# Side-chain swaps in a nanobody against a TF-B3 domain-containing protein

The target was a TF-B3 domain-containing protein from malvids, possibly a single domain of it.

Target sequence: MKMISKLLTNTDVEKSLLVPSSSLGVLPFEEGHFFNINVIDKVGKAWSFPCFIQQSEGIESSVVSVGWLKFLCDRDVRVGDMVFLHQESMDDDSTGTGAQLKIEVKRKIRLLGEDIWAAVE

Starting nanobody, numbered sequentially along the chain: EVQLVESGGGVVQPGGSLRLSCAASGSTFGFNYMYWYRQAAGIERELIATISISGRTKYVDSVKGRFTISRDNSENTMYLQMNSLRAEDTGLYYCAAASVDPEEFGLYWGQGTLVTVSS

Predicted starting complex, target first:
Amino acid sequence: MKMISKLLTNTDVEKSLLVPSSSLGVLPFEEGHFFNINVIDKVGKAWSFPCFIQQSEGIESSVVSVGWLKFLCDRDVRVGDMVFLHQESMDDDSTGTGAQLKIEVKRKIRLLGEDIWAAVE
Amino acid sequence: EVQLVESGGGVVQPGGSLRLSCAASGSTFGFNYMYWYRQAAGIERELIATISISGRTKYVDSVKGRFTISRDNSENTMYLQMNSLRAEDTGLYYCAAASVDPEEFGLYWGQGTLVTVSS
């Protein structure tokens, strides 16, 4: 199940990834609430991102500010790339909730006169 | 290198007052949120007050009306004015701050300052 797809802005790359709190399946927590999210990238590497709930100007719902600089540097993520966060069920439901959050980044490239979205590794 | 240093703890009689300070350094972007936590012996650390960079505050019920959190953004210092202190307010008081610096993004803690309320 896809939780978020976002075309990255300067703010996302230079400061922190901003996503609506509803996109992460997070109950409305109070402003300033701190938590971590654990994600697995496409090559199986685990990442832990610190997060804060903050009040969004002009939107009634809260947003999550995600600290992901190490991931950006490791993967050379750039403005204009597209990030995907999605939750996958484990194969065996008997191991608890089993939900796993995955992160993918894609970049628009021109290949043989066509624009395609290619994985950023 | 974010650092938080608490001060102002001590021994006080019930009904008395103390003012705690937390000096923060090492952040060029400031702190979106700053917090006071307390920990009594044998109990988990509990959040008691939060203040945002714009001055919005929140308190747990047990300290509302008695404690006041404030901050001076120009000096990166946060305060907790504690009035009408009770024996159950005894504990270690910790400053915490949320750094929004992309390279230091996260929650940071001070070492704690002891408050003892006893006759």
């Amino acid at each position: 199940m896809k939780m978020i797809s976002k075309l990255l802005t300067n703010t996302d790359v230079e400061k922190s990834l901003l996503v609506p709190s509803s996109s992460l399946g997070v109950l409305p927590f109070e402003e300033g609430h701190f938590f971590n999210i654990n994600v697995i990238d496409k090559v199986g590497k685990a990442w832990s991102f610190p997060c804060f709930i903050q009040q969004s100007e002009g939107i009634e719902s809260s947003v999550v500010s995600v600290g992901w600089l190490k991931f950006l540097c490791d993967r050379d993520v750039r403005v204009g790339d597209m990030v995907f966060l999605h939750q996958e069920s484990m194969d065996d439901d008997s191991t608890g909730t089993g939900a796993q959050l995955k992160i993918e980044v894609k970049r628009k490239i021109r290949l043989l006169g066509e624009d395609i979205w290619a994985a950023v590794e | 290198e974010v650092q938080l240093v608490e001060s102002g703890g001590g021994v006080v009689q019930p009904g008395g007052s103390l003012r705690l300070s937390c000096a923060a350094s090492g952040s060029t972007f400031g702190f979106n949120y700053m917090y006071w936590y307390r920990q009594a012996a044998g109990i988990e650390r509990e959040l008691i007050a939060t203040i945002s960079i714009s001055g919005r505050t929140k308190y747990v019920d047990s300290v509302k009306g008695r404690f006041t959190i404030s901050r001076d953004n120009s000096e990166n210092t946060m305060y907790l004015q504690m009035n009408s202190l009770r024996a159950e307010d005894t504990g270690l008081y910790y400053c915490a701050a949320a750094s929004v610096d992309p390279e230091e993004f996260g929650l940071y803690w001070g070492q704690g300052t002891l408050v003892t309320v006893s006759s």

All structures and effects were computational predictions, and none was confirmed by experiment.

## Design 1: S99F

The starting nanobody served as the first reference, and its CDR3 residue S99 only grazed target F52. Swapping it for phenylalanine decreased predicted affinity. The complex could not be modelled reliably, so a lack of room for the ring was only a possible explanation.

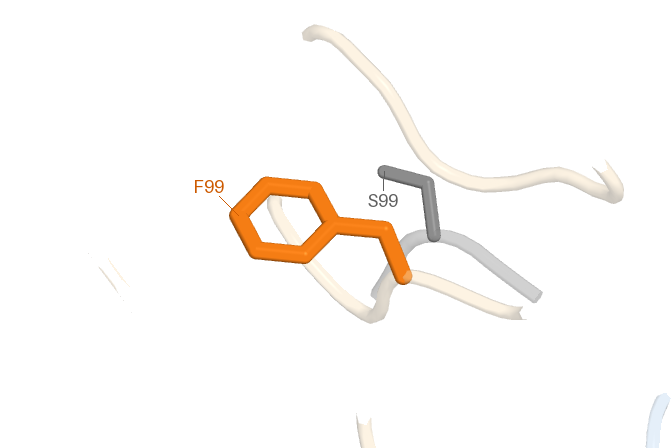
S99F is shown with the old side chain in gray and the new in orange; target residues, blue in close-ups, are too distant to appear here. Each close-up shows one of several predicted models, with close polar atoms joined by dashes; the text follows the consensus of the predictions, so the two can differ.

## Design 2: G106Y

G106, in CDR3, lay at the edge of contact with target F34, P50 and F52. Tyrosine here was predicted to be deleterious, and no dependable binding mode emerged. The loop may have needed the small size or backbone freedom of glycine.

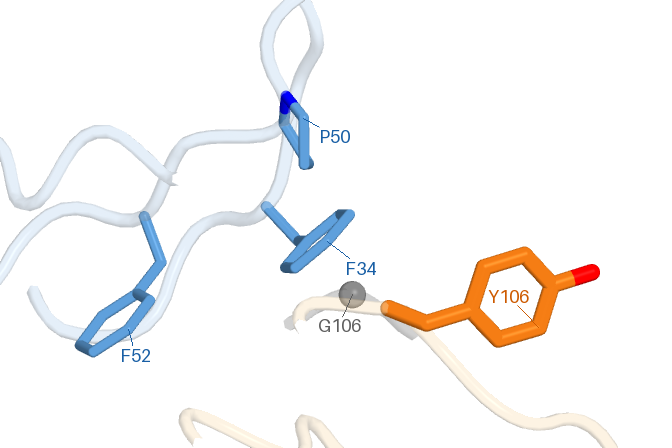
G106Y is shown with target F34, P50 and F52.

## Design 3: N32S+E103S+L107G

In CDR1, N32 brushed target Q54, while in CDR3, E103 rested on target L69 and L107 on target F34. The three swaps together lowered predicted affinity and left the nanobody's placement uncertain. Losing the hydrophobic cover on target F34 was a plausible cost, but it could not be separated from the other changes.

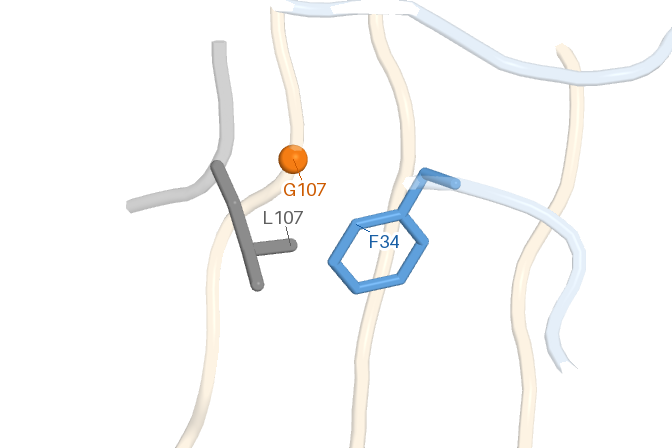
L107G is shown beside target F34.

## Design 4: R56K

R56, in CDR2, formed a salt bridge with target E31. Lysine was predicted to be deleterious and gave no reliable complex. Positive charge alone was apparently insufficient, perhaps because arginine reaches farther and offers more hydrogen-bond donors.

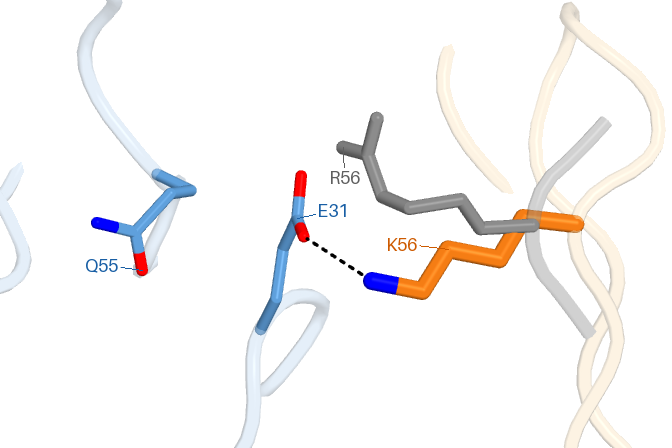
R56K is shown with target E31 and Q55.

## Design 5: Y35P

The CDR1 residue Y35 hydrogen-bonded to the backbone of target G32. With proline in its place, predicted affinity decreased and the docking was unresolved. Proline cannot donate a hydrogen bond and may also have distorted the nanobody's strand.

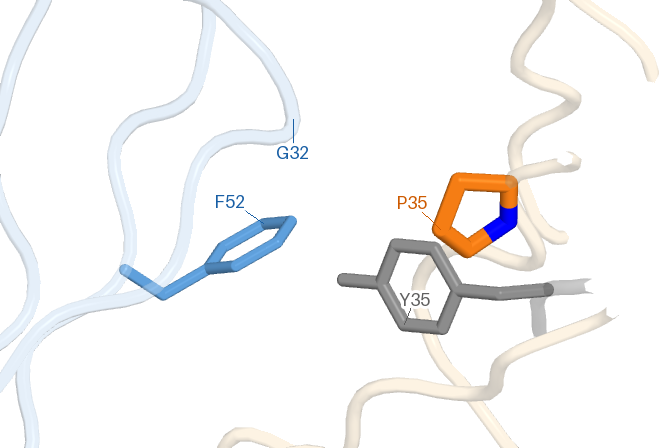
Y35P is shown with target G32 and F52.

## Design 6: Y35N+P102R+L107I

In the still unchanged reference, Y35 bonded to the backbone of target G32, and the CDR3 residues P102 and L107 lay against target K15 and F34, respectively. Predicted affinity increased, and this design became the reference.

N35 kept the backbone bond and also met target F34, I107 covered target F34 and P50, and R102 only skimmed target K15. Elsewhere, N32 reached target F52, while Y33 gained contact with target Q54 and a hydrogen bond to the backbone of target Q55. K58 lost its contact and salt bridge with target E30. A closer fit around the target's aromatic residues may have outweighed that loss, although this design alone could not credit any one swap.

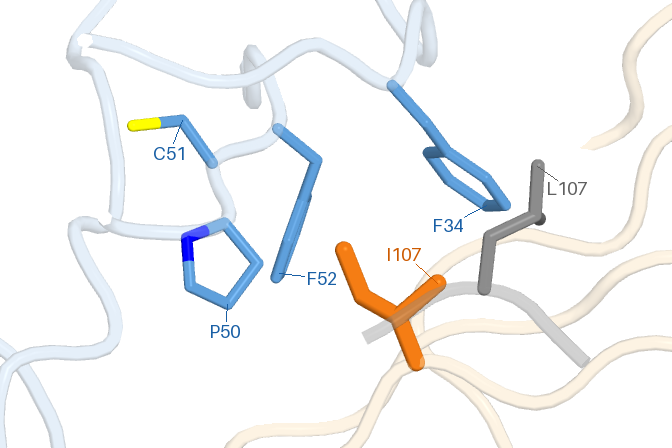
L107I is shown with target F34, P50, C51 and F52.

## Design 7: Y33V+A96V+E104S

Y33, in CDR1, lay across target E31, G32, F52 and Q54 and hydrogen-bonded to target E31 and the target Q55 backbone. In CDR3, A96 contacted target F34 and E104 grazed target L69. The combination was predicted to be strongly deleterious, with no credible placement on the target. Removal of the well-connected tyrosine was a likely cause, though it was not tested alone.

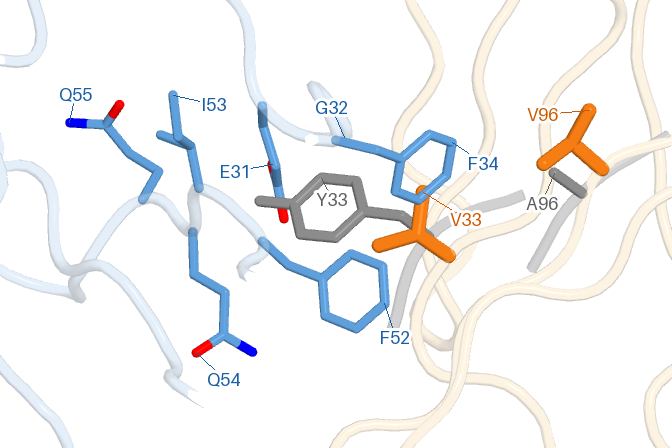
Y33V and A96V are shown with target residues including E31, F34, F52 and Q54.

## Design 8: N35Y+V100P+I107R

N35 engaged target G32 and F34, the CDR3 residue V100 sat on target F52, and I107 covered target F34 and P50. Predicted affinity decreased sharply, and no trustworthy complex was obtained. Added bulk at position 35, a constrained loop and a charge against a nonpolar patch could each have contributed.

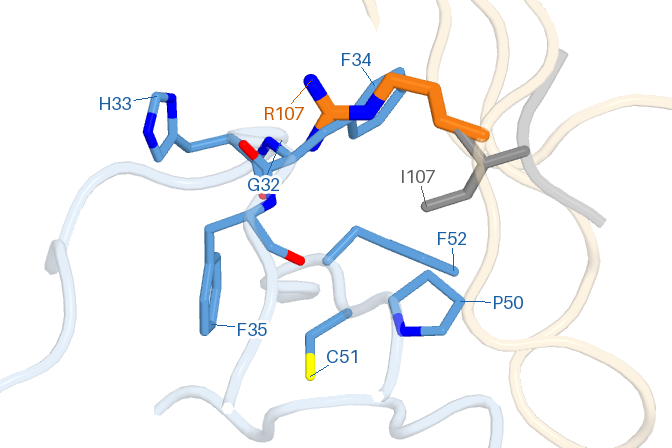
I107R is shown near target F34, P50, F52 and their neighbors, with the variant laid onto the earlier design's pose.

## Design 9: R56E

R56 now lay against target E31, formed a salt bridge with it and hydrogen-bonded to the backbone of target Q55. Reversing its charge was predicted to be deleterious.

E56 made no lasting target contact, Y33 lost its hold on target E31, and N32 left target F52. New bonds from Y37 to target H33 and from K58 to target E31 evidently did not compensate. Together with R56K, this suggested that the acidic site suited both the charge and the shape of arginine.

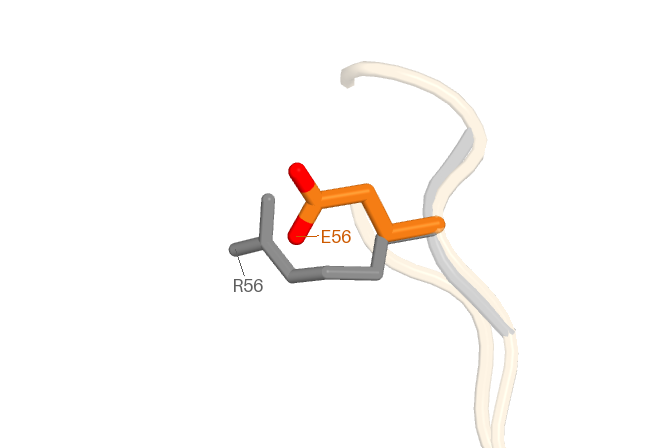
R56E is shown with the old binder laid onto the new pose and no target residue near enough to draw.

## Design 10: E104W

E104, in CDR3, made only marginal contact with target L69. Tryptophan increased predicted affinity and was carried into the reference.

W104 was just as peripheral, but V100 gained contact with target K15 and I107 with target C51. The contacts of the tryptophan itself did not explain the gain, which may have come from a change in how the loop settled.

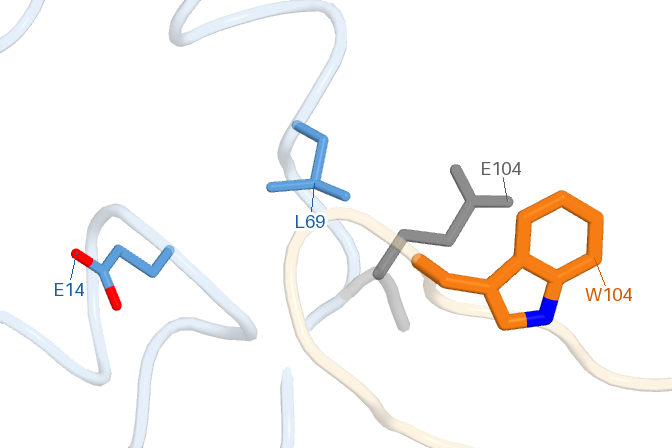
E104W is shown with target E14 and L69.

## Design 11: N35Y

This swap restored the starting tyrosine in place of N35, which bonded to the target G32 backbone and touched target F34. Predicted affinity decreased by a large margin.

Y35 kept both interactions, but the nanobody shifted. Its framework residues Y37 and W109 met target F34, while N32 lost target F52 and Y33 lost target F34 and its bond to target Q55. The longer side chain probably made the same hydrogen bond at the cost of displacing its CDR1 neighbors.

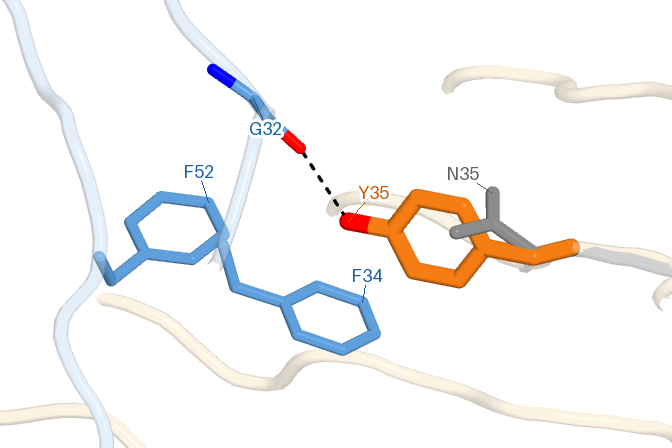
N35Y is shown with target G32, F34 and F52, with the old binder laid onto the new pose.

## Design 12: V100Q

V100 nestled against target K15 and F52. Glutamine was predicted to be highly deleterious. Q100 retained only target F52, and I107 lost target C51, although R102 gained contact with target E14. A flexible polar side chain seemed a poor substitute for a compact hydrophobic one beside the aromatic ring.

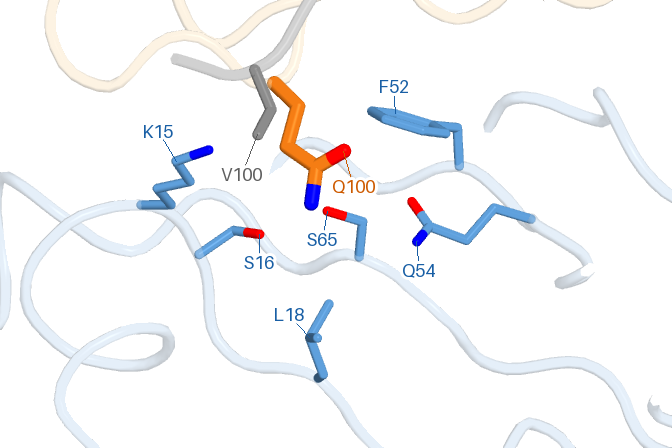
V100Q is shown with target residues including K15, S16 and F52.

## Design 13: E103W

E103 was joined to target E14 by a hydrogen bond between their backbones. The swap to tryptophan was predicted to be beneficial, and the design became the new reference.

W103 preserved that bond and also lay against target E14, as did R102. The broad ring probably added useful contact surface, and removing a negative charge near the target glutamate may also have helped.

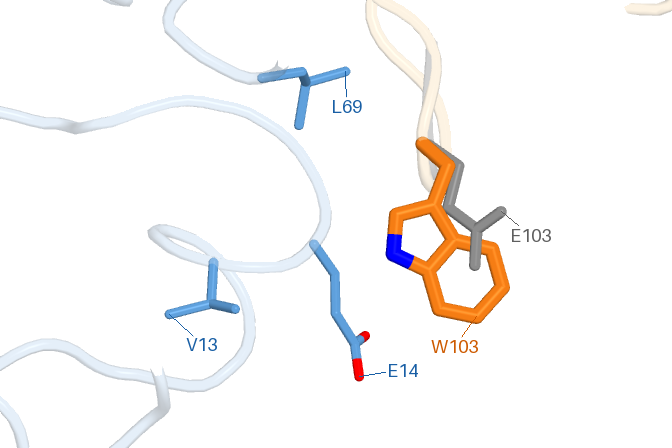
E103W is shown with target V13, E14 and L69.

## Design 14: A96N+W103R+W104V

Within CDR3, A96 touched target F34, W103 engaged target E14, and W104 lay just within reach of target L69. Predicted affinity decreased steeply, and the binding mode was undetermined. The design removed two individually favorable tryptophans and put a polar group beside target F34, but the share of each swap was unknown.

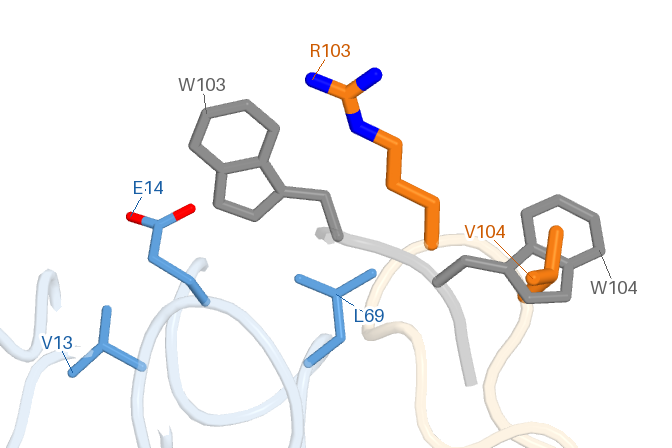
W103R and W104V are shown with target V13, E14 and L69.

## Design 15: R102K

R102 rested on target E14 and formed a salt bridge with it. Lysine was predicted to be neutral, so the reference kept arginine. K102 maintained the contact without the salt bridge, suggesting that this particular ion pair contributed little.

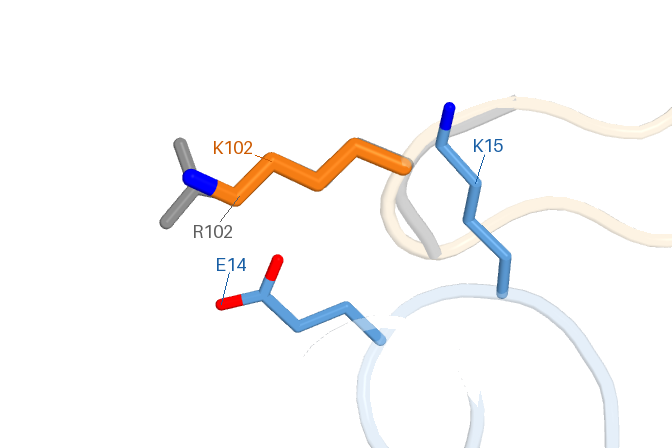
R102K is shown with target E14 and K15.

## Design 16: N35Y

The swap was repeated with W103 present, while N35 still held the target G32 backbone and touched target F34. It was again predicted to be strongly deleterious.

Y35 preserved the local contacts, but the nanobody moved, and Y33 lost target F34, target Q54 and its bond to target E31. New contacts from W103 to target T11 and S16, and from F105 to target C51, did not offset this. Bulk at position 35 again appeared to unseat Y33.

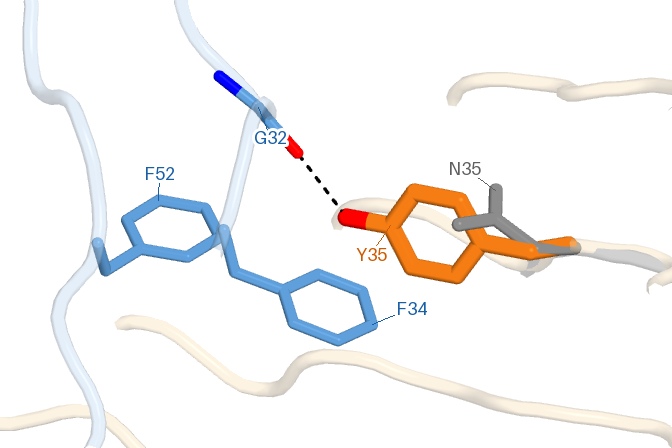
N35Y is shown beside target G32, F34 and F52, with the old binder superposed on the new pose.

## Design 17: N35Y+W103D+I107R

N35 contacted target G32 and F34, W103 held target E14, and I107 spanned target F34, P50 and C51. A large decrease in predicted affinity followed, without a reliable model of the complex. N35Y was already damaging alone, so any further cost from an acid near target E14 or a charge on the hydrophobic patch remained conjecture.

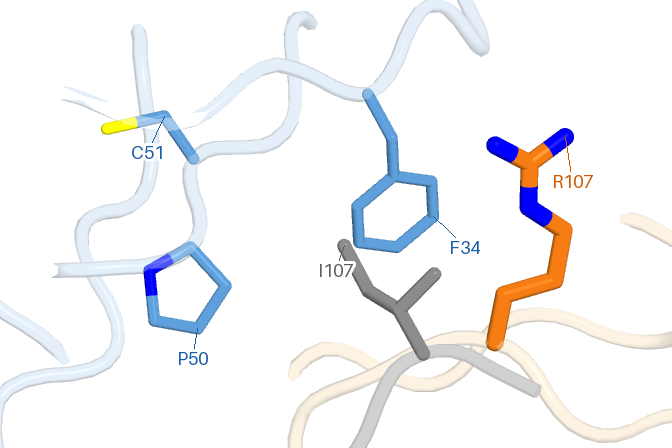
I107R is shown with target F34, P50 and C51.

## Design 18: A96F

A96, at the base of CDR3, sat against target F34. Phenylalanine was predicted to be markedly deleterious. F96 reached both target F34 and F52, and F105 gained target C51, but Y33, N35 and A98 all lost target F34. The large ring probably crowded out the residues that had shared this surface.

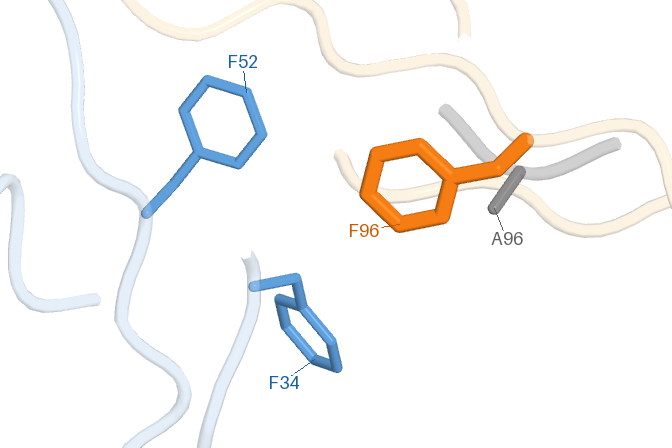
A96F is shown with target F34 and F52.

## Design 19: V100T

V100, in contact with target K15 and F52, was swapped for the similarly shaped threonine. Predicted affinity decreased greatly. T100 kept target F52 but not target K15, and W103 lost both its contact and its backbone bond with target E14. As with glutamine, added polarity was the likely problem, here with almost no change in size.

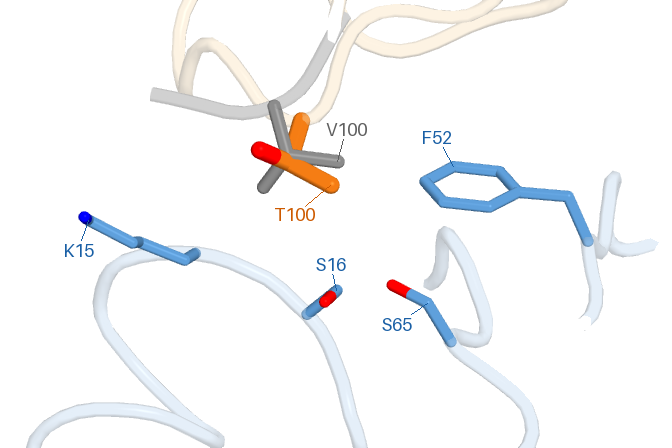
V100T is shown with target K15, S16, F52 and S65.

## The final design and what the target favored

Design 13 was the best overall. It carried Y35N+P102R+E103W+E104W+L107I, with a confidently modelled interface and a predicted affinity far above that of the starting nanobody.

Final sequence: EVQLVESGGGVVQPGGSLRLSCAASGSTFGFNYMNWYRQAAGIERELIATISISGRTKYVDSVKGRFTISRDNSENTMYLQMNSLRAEDTGLYYCAAASVDRWWFGIYWGQGTLVTVSS

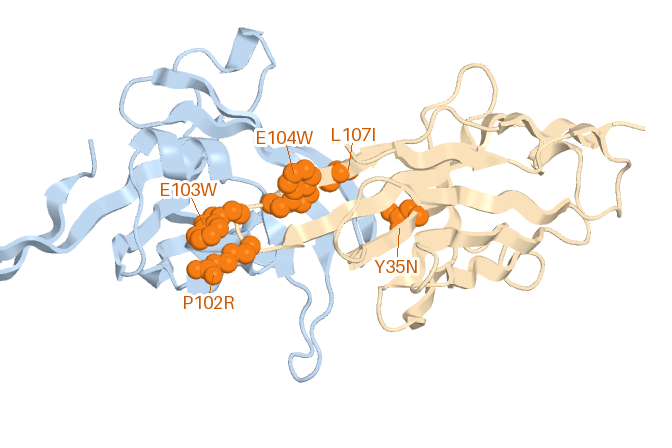
The whole final complex is shown with the target in pale blue, the binder in pale orange and the side chains that differ from the start as orange spheres.

The predictions favored a binder that surrounded target F34, P50 and F52 with closely fitted nonpolar side chains: a small alanine at 96, valine at 100 and an aliphatic residue at 107. A98 and F105 also covered this patch, with F105 extending to target S16 and S65 through G67, although neither was varied.

Along target E31, G32 and Q55, the favored arrangement combined Y33, which provided both an aromatic surface and hydrogen bonds, with a short asparagine at 35 and arginine at 56. Tryptophan was preferred over glutamate at 103, against target E14, and at 104, where it made little direct contact. Position 102 accepted either arginine or lysine.

The predictions argued against aromatic bulk at binder positions 35, 96, 99 and 106, proline at 35, polar residues at 100, and lysine or glutamate at 56. Valine at 33 and glycine or arginine at 107 appeared only in deleterious combinations, so the case against them was weaker. Overall, larger side chains were favored at the rim of the interface, whereas compact ones were favored at its center, where several binder residues shared the same target rings.